Target, a thioredoxin domain-containing protein: MRKIVICGAKWCTPCKHVLNTLRVQVEQERPGTTEYIDLQEEPQAIDKYKVYKIPMVILEEDGKPLRSYVGTYPNHLEIVKWLKGELNDRDL

Starting antibody Fv, numbered sequentially along each chain: VH: EVKLQESGGGLVQPGGSMKLSCVASGFTLKGKELSWVRQSPEKGLEWVAEIYPKSQGYATHYAESVKGKFIISRDDSKSRLYLQMNSLRAEDTGIYYCVLLDTEETIRDYWGQGTSVTVSS VL: DIQLTQSPAFMAASPGEKVTITCSVSSSILSILLHWYQQKSETSPKPWIYGASKLVSGVPVRFSGSGSGTSYSLTISSMEAEDAATYYCQQTSADTTTFGGGTKLEIK

Predicted structure:
Amino acid sequence: MRKIVICGAKWCTPCKHVLNTLRVQVEQERPGTTEYIDLQEEPQAIDKYKVYKIPMVILEEDGKPLRSYVGTYPNHLEIVKWLKGELNDRDL
Amino acid sequence: EVKLQESGGGLVQPGGSMKLSCVASGFTLKGKELSWVRQSPEKGLEWVAEIYPKSQGYATHYAESVKGKFIISRDDSKSRLYLQMNSLRAEDTGIYYCVLLDTEETIRDYWGQGTSVTVSS
Amino acid sequence: DIQLTQSPAFMAASPGEKVTITCSVSSSILSILLHWYQQKSETSPKPWIYGASKLVSGVPVRFSGSGSGTSYSLTISSMEAEDAATYYCQQTSADTTTFGGGTKLEIK
Repeated sequence: MRKIVICGAKWCTPCKHVLNTLRVQVEQERPGTTEYIDLQEEPQAIDKYKVYKIPMVILEEDGKPLRSYVGTYPNHLEIVKWLKGELNDRDL
Repeated sequence: EVKLQESGGGLVQPGGSMKLSCVASGFTLKGKELSWVRQSPEKGLEWVAEIYPKSQGYATHYAESVKGKFIISRDDSKSRLYLQMNSLRAEDTGIYYCVLLDTEETIRDYWGQGTSVTVSS
Repeated sequence: DIQLTQSPAFMAASPGEKVTITCSVSSSILSILLHWYQQKSETSPKPWIYGASKLVSGVPVRFSGSGSGTSYSLTISSMEAEDAATYYCQQTSADTTTFGGGTKLEIK
């Protein structure tokens, strides 16, 4: 099961932007394939995803982090293709 | 083990241009986030620009104070980071450091020794 | 932008004294985004503490870091002459990185 995980915090303005743009766009195409983790509420995710900057977007398959992004992200169409199994994570 | 060495600094007149270079040894730049940080007595340490690895499209970000004037670039095959600085002003005077972020185990920055840039008439 | 204010800007301490340097952040941040550097004269800054409290390898155990939200500190439990340096705090994020103004620490 492929999904994306978005790590952020409530005070983080760029995190809100990712949630209102990228996440919305991915959910419109593939409902139920995104997860948001507030790192102040779930700090264990910091070690799991090796978070060093936020927002961080993670490609996850069967609970395993495959690849992560900070600063810039694949567009939602590329993420949707990956979610469908039409792309390898290395193609992003 | 990891070494970063900047070069290309010196004296330049206001309005002039200068290109800084940074060479890495002891590891590959491929896959690493790279940046330039400058230091002056008046402003202290100031982040200037960053460039992401190929896997993130070599995306770049700039401090507002240098946006439109400076261009960061990298050549992973030559293990080099560059900073093209244009329209230089006195406030751009400082020591410029090449910085590499390694995220493999723990977050760790590696810094070069710096190259001095003086913008003076 | 997130601004960092360090306090004090300058201090001196005798050998054996406890030293505390503070870093105030203009907005609450995650502690994993707060870092400290040591810089000695004529050298580049060295990573010293990362994620607010984790010592970089090789940093003496007399150093510690703490804090959360908007308030962070670096502490030296017992000042030594080699600790005389300027200390900077830094915050990191995907879009911005900012530094504090520095705290110059001298030995008496």

All structures and binding changes described here are computational predictions, not measurements.

## Round 1

Heavy Y52E replaces a CDR-H2 tyrosine that hydrogen-bonds to target K53 and rests against V70 and G71. With this swap, binding is expected to decrease relative to the starting design, which remains the baseline. No reliable pose emerges. Glutamate could in principle pair with the lysine, but probably cannot replace the ring's packing.

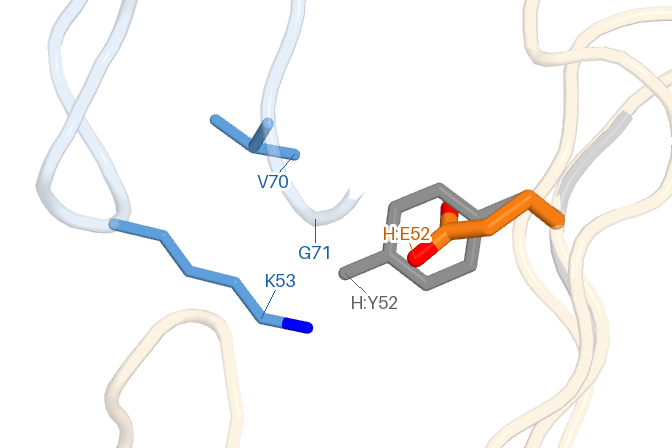
Heavy Y52E overlaid on the earlier pose, with the old side chain gray, the new one orange, and target K53, V70 and G71 blue. Only one of the repeated predictions is pictured each time, with dashes for its possible hydrogen bonds; some don't hold up in repeat predictions, and the text doesn't count them.

## Round 2

Light I32L alters a CDR-L1 residue touching target I46 and V51. Following the swap, predicted binding is essentially unaltered, and the baseline stays. Leucine keeps target I46 and trades V51 for Y52, suggesting that either aliphatic shape fits.

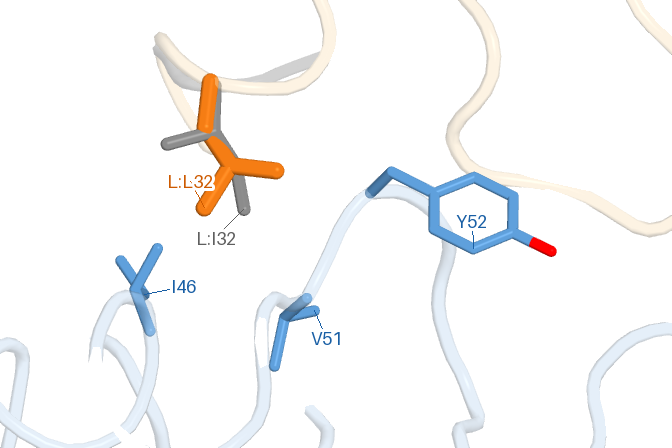
Light I32L beside target I46, V51 and Y52.

## Round 3

Heavy E33I, heavy E104Q and light I32Y come together. Heavy E33 forms a salt bridge with target K53 and both hydrogen-bonds to and lies against target Y52. Heavy E104 grazes target K50, and light I32 touches target I46 and V51.

Modelled binding gets worse, and the variant cannot be placed reliably. Losing the salt bridge or crowding light position 32 could each contribute.

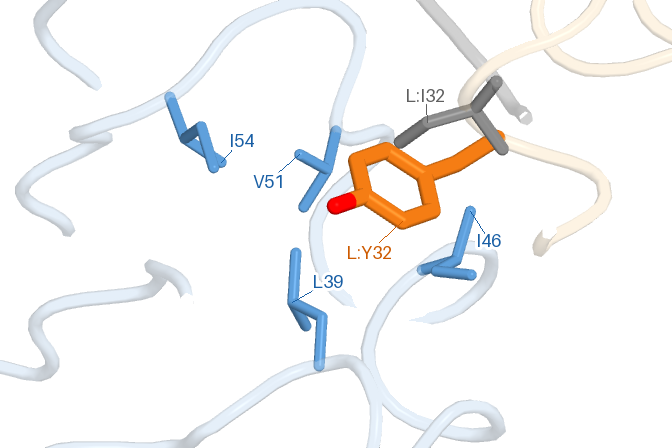
Light I32Y with target L39, I46, V51 and I54.

## Round 4

Heavy I107L changes a CDR-H3 contact with target Y52, while light T92V and D95F change CDR-L3 residues that only brush target Y52 and P14, respectively. Predicted binding improves, making this the baseline.

Heavy L107 retains target Y52, light V92 meets target K53, and light F95 covers target P14, P55 and G71. Heavy Q56 also gains hydrogen bonds to the target backbone at S68 and V70. Proline rings plausibly suit phenylalanine better than aspartate, although no swap is tested alone.

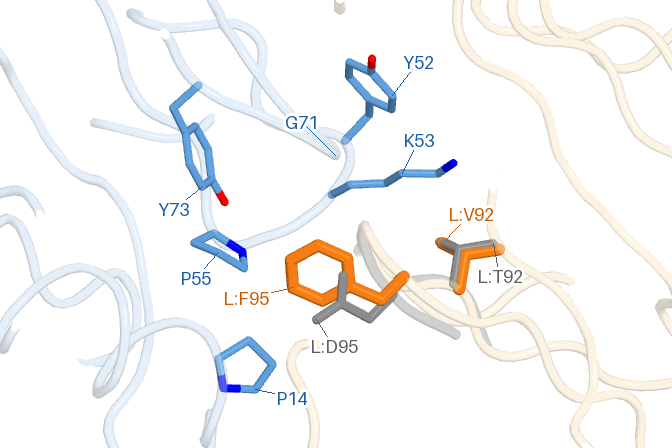
Light D95F and T92V with target P14, Y52, K53, P55, G71 and Y73.

## Round 5

The swaps are light S28N, L33V and S93A. Light S28 has a backbone hydrogen bond with target W11, light L33 contacts target W11, K53 and I54, and light S93 skims the latter two. Introduced together, the swaps impair predicted binding and are dropped.

The hydrogen bond survives, and light A93 and I2 reach target W11. However, light V33 keeps only target W11, and light F95 loses target P55. Valine may be too short here.

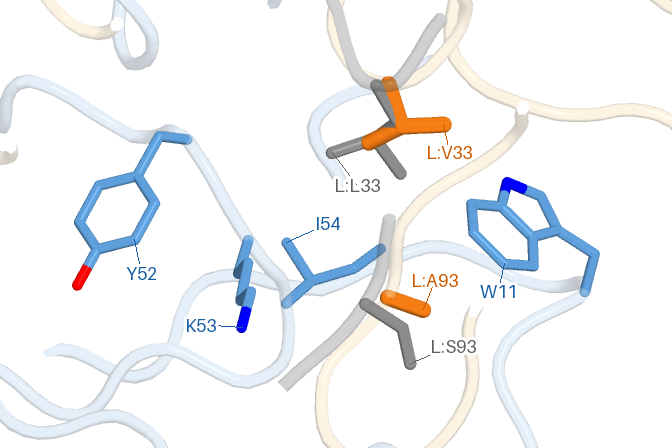
Light L33V and S93A near target W11, Y52, K53 and I54.

## Round 6

Light I29M, L33D and S93E revisit this area, where light I29 touches target W11, light L33 spans target W11, K53 and I54, and light S93 is peripheral. The model indicates a weaker interface, so the baseline stands.

Light M29 retains its contact, but both new acids make only glancing ones. Despite gains elsewhere, light F95 again loses target P55. Aspartate's short reach may contribute.

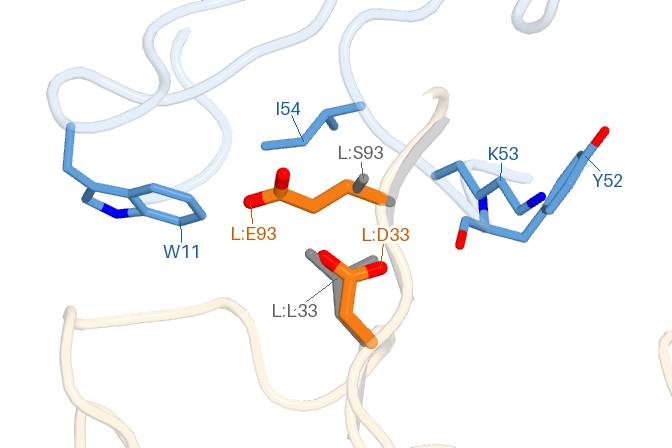
Light L33D and S93E near target W11, Y52, K53 and I54.

## Round 7

Heavy E50N and Y52F accompany light I29V. Heavy E50 forms a salt bridge with target K53, heavy Y52 hydrogen-bonds to that lysine, and light I29 contacts target W11. Binding is expected to fall far below the baseline.

No dependable pose is found. Removing both a carboxylate and a hydroxyl around the lysine is a likely cause, though their effects are not separated.

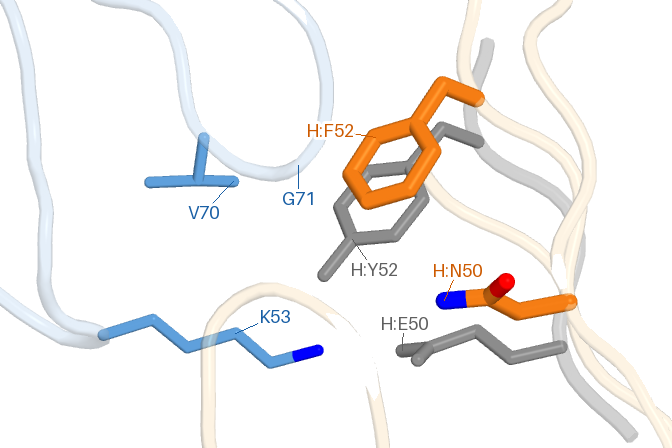
Heavy Y52F and E50N with target K53, V70 and G71.

## Round 8

Heavy T28S and K30S in CDR-H1 and heavy D109E in CDR-H3 replace residues lacking persistent target contact. Following these swaps, computed binding is enhanced, and all are carried forward.

The new residues also stay off the target, while light A94 gains contact with target V70. The contacts offer no direct explanation.

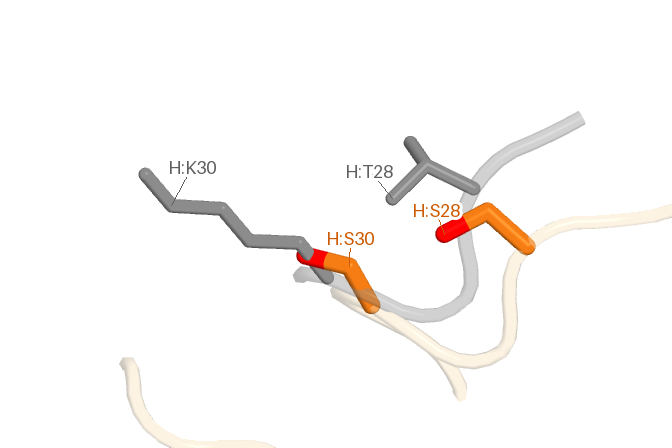
Heavy T28S and K30S, with no target residue close enough to draw.

## Round 9

Heavy Y52K joins light L33S and T97S. The tyrosine engages target K53, V70 and G71, the leucine touches target W11 and I54, and the threonine has no stable contact. For this combination, predicted binding gets worse, and the baseline holds.

Heavy K52 keeps target V70 but puts positive charge beside target K53. Light S33 disengages and light S28 loses its hydrogen bond, although light V92 gains packing against target K53. Repulsion and lost reach are both plausible causes.

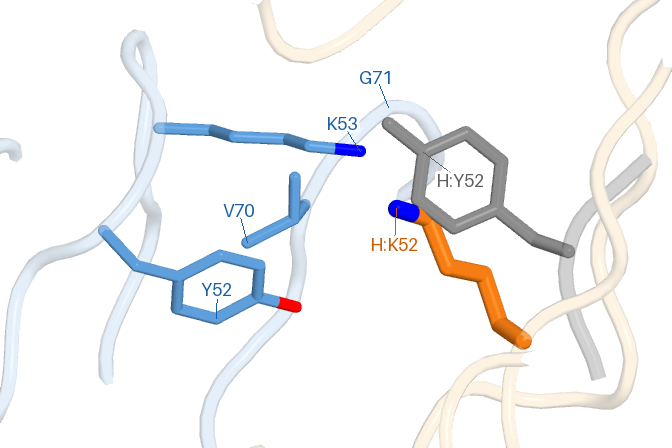
Heavy Y52K with target Y52, K53, V70 and G71.

## Round 10

Heavy Q56R replaces a CDR-H2 glutamine that lies against target Y69 and hydrogen-bonds to the backbone of S68 and V70. Modelled binding deteriorates, so glutamine stays.

Arginine keeps target Y69 and V70 but bonds to the backbone of T72 instead of S68. Heavy Y52, A59 and H61 lose contacts with target G71 or T72, suggesting that the larger side chain unsettles its neighbors.

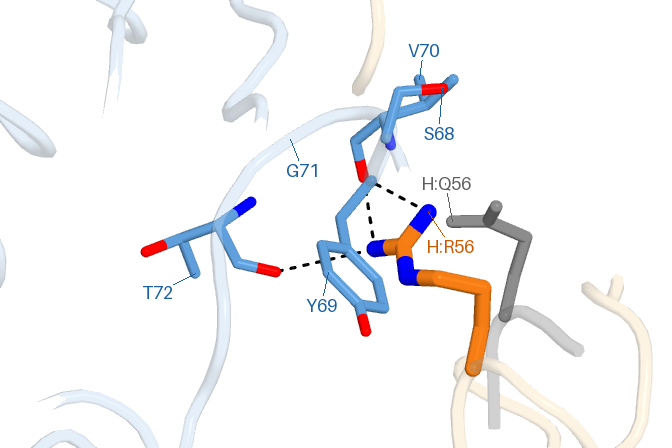
Heavy Q56R along target S68 to T72.

## Round 11

Heavy L34A in CDR-H1 and light T96S and T97S in CDR-L3 trim residues with no lasting target contact. Once introduced, they improve predicted binding and enter the baseline.

The smaller residues make no stable contact either, leaving the gain unexplained, though an effect on loop shape is possible.

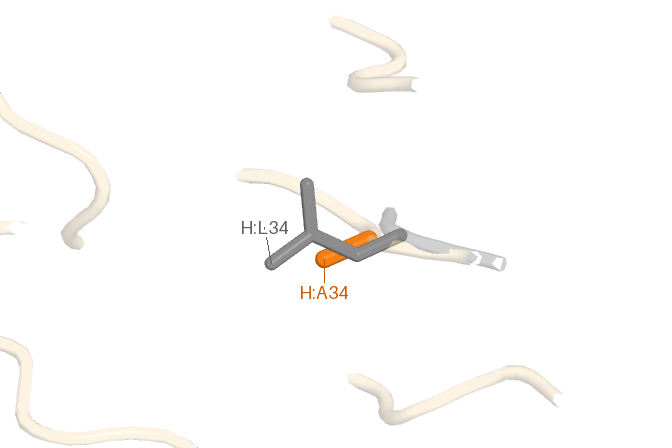
Heavy L34A, with no target residue within drawing range.

## Round 12

Heavy Y52V, heavy T103Y and light I32K alter separate loops. Heavy Y52 engages target K53, V70 and G71, heavy T103 touches target Y52, and light I32 meets target I46 and V51. The model predicts a much weaker interface, and the swaps are discarded.

The complex has no trustworthy pose. The lost ring, added CDR-H3 bulk and charge on a nonpolar patch could all matter.

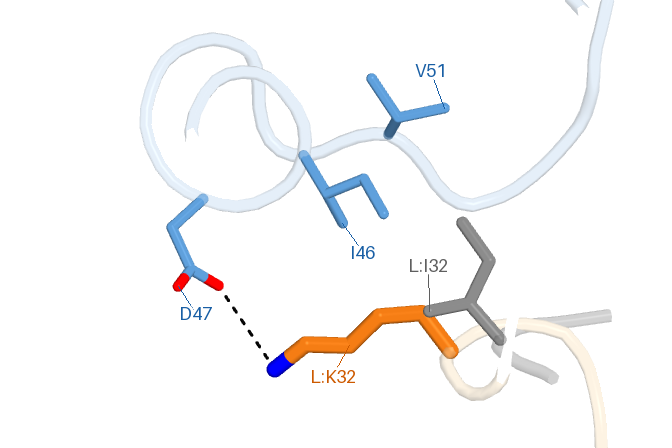
Light I32K near target I46, D47 and V51.

## Round 13

Light L33E replaces the CDR-L1 leucine contacting target W11, K53 and I54. Binding is expected to increase, and the variant becomes the baseline.

Glutamate retains packing against target I54. Light S28 takes over from light I29 against target W11, and light I32 gains target Y52. Glutamate may supply reach that valine, aspartate and serine lack. Its charge may also suit nearby target K53, although no salt bridge is predicted.

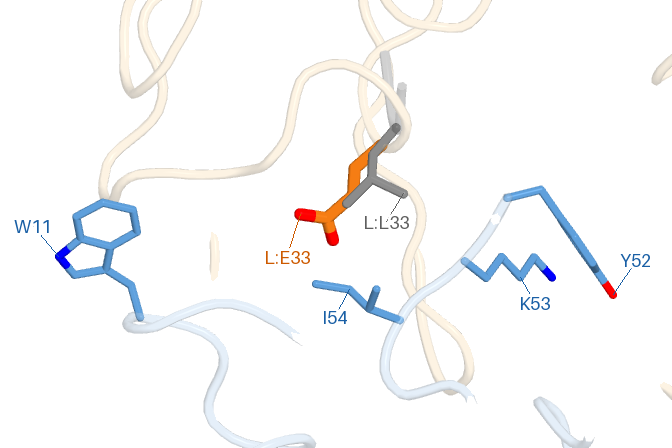
Light L33E with target W11, Y52, K53 and I54.

## Round 14

Heavy S55I and A59R come with light F95L. Heavy S55 has a backbone hydrogen bond with target R67, heavy A59 touches target G71 and T72, and light F95 covers target P14, P55 and Y73. Afterward, predicted binding is sharply reduced, and the baseline stays.

Heavy I55 trades the hydrogen bond for packing, heavy R59 hydrogen-bonds to target T72, and light L95 keeps only target P14. Some contacts form elsewhere, but heavy Q56 and light L30 lose others. Reduced aromatic coverage and a shifted CDR-H2 may share responsibility.

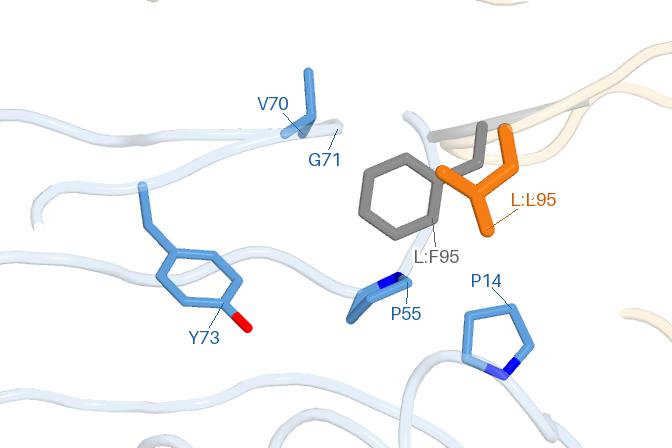
Light F95L with target P14, P55, V70, G71 and Y73.

## Round 15

Light I32H changes the isoleucine now touching target I46, V51 and Y52. Here modelled binding gets much worse, so isoleucine remains.

Histidine keeps target V51 and Y52 but loses I46. Since the tolerated leucine preserves that contact, the patch appears to prefer an aliphatic group to a polar ring.

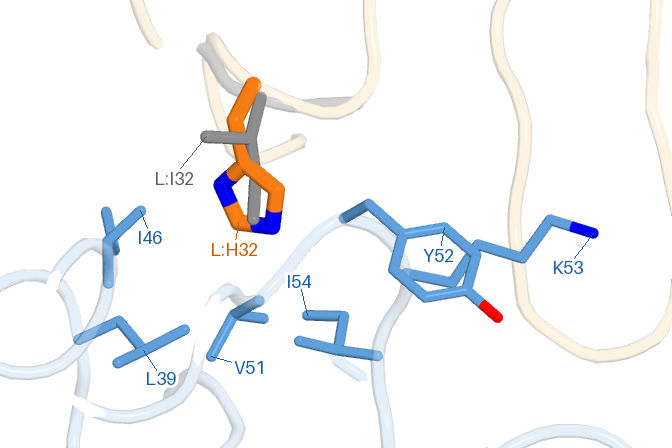
Light I32H among target residues including I46, V51 and Y52.

## Round 16

Heavy T103G accompanies light I29T and E33G. The original residues respectively contact target Y52, graze Q40 and rest against I54. Computed binding deteriorates, leaving the baseline unchanged.

Heavy G103 scarcely reaches target Y52, light T29 brushes target W11, and light G33 disengages. Heavy L101 also loses target Y52, and light L30 loses target A9. The glycines probably cost packing and loosen their loops.

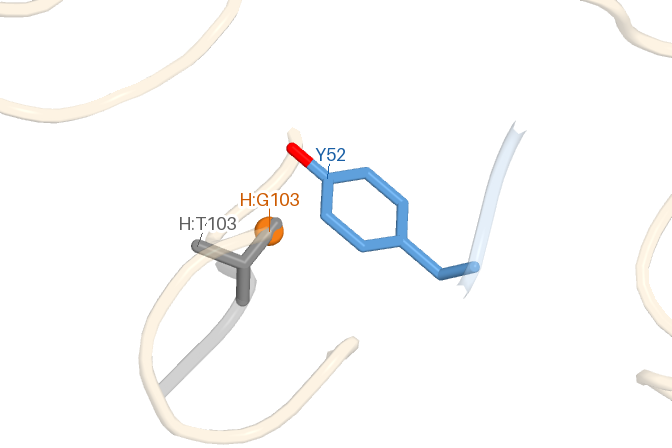
Heavy T103G beside target Y52.

## What the predictions favor

The best design comes from round 13 and is predicted to bind far better than the start, with a confidently modelled interface. It carries heavy T28S, K30S, L34A, I107L and D109E, and light L33E, T92V, D95F, T96S and T97S.

Final sequence: VH: EVKLQESGGGLVQPGGSMKLSCVASGFSLSGKEASWVRQSPEKGLEWVAEIYPKSQGYATHYAESVKGKFIISRDDSKSRLYLQMNSLRAEDTGIYYCVLLDTEETLREYWGQGTSVTVSS VL: DIQLTQSPAFMAASPGEKVTITCSVSSSILSIELHWYQQKSETSPKPWIYGASKLVSGVPVRFSGSGSGTSYSLTISSMEAEDAATYYCQQVSAFSSTFGGGTKLEIK

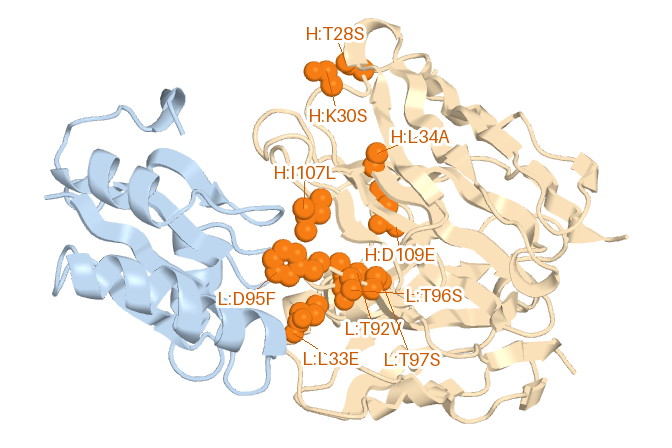
The final complex, with the target pale blue, the binder pale orange, and side chains differing from the start as orange spheres.

On the heavy chain, the predictions favor acids at 33 and 50 and tyrosine at 52 around target K53, with heavy L101, T103 and L107 against target Y52. Along target R67 to T72, they favor glutamine at heavy 56 for backbone hydrogen bonding and, less certainly, small residues at heavy 55 and 59.

On the light chain, L30 covers target A9, L39, Q40 and I54. The predictions favor isoleucine or leucine at light 32, glutamate at light 33 reaching target I54, and probably an aromatic ring at light 95 over target P14 and P55. Modest swaps outside the contact surface may also help.

They disfavor arginine at heavy 56, histidine at light 32 and replacement of heavy Y52. Combined swaps also argue against removing the acids around target K53, shortening light 33 or 95, and placing glycine at packing positions.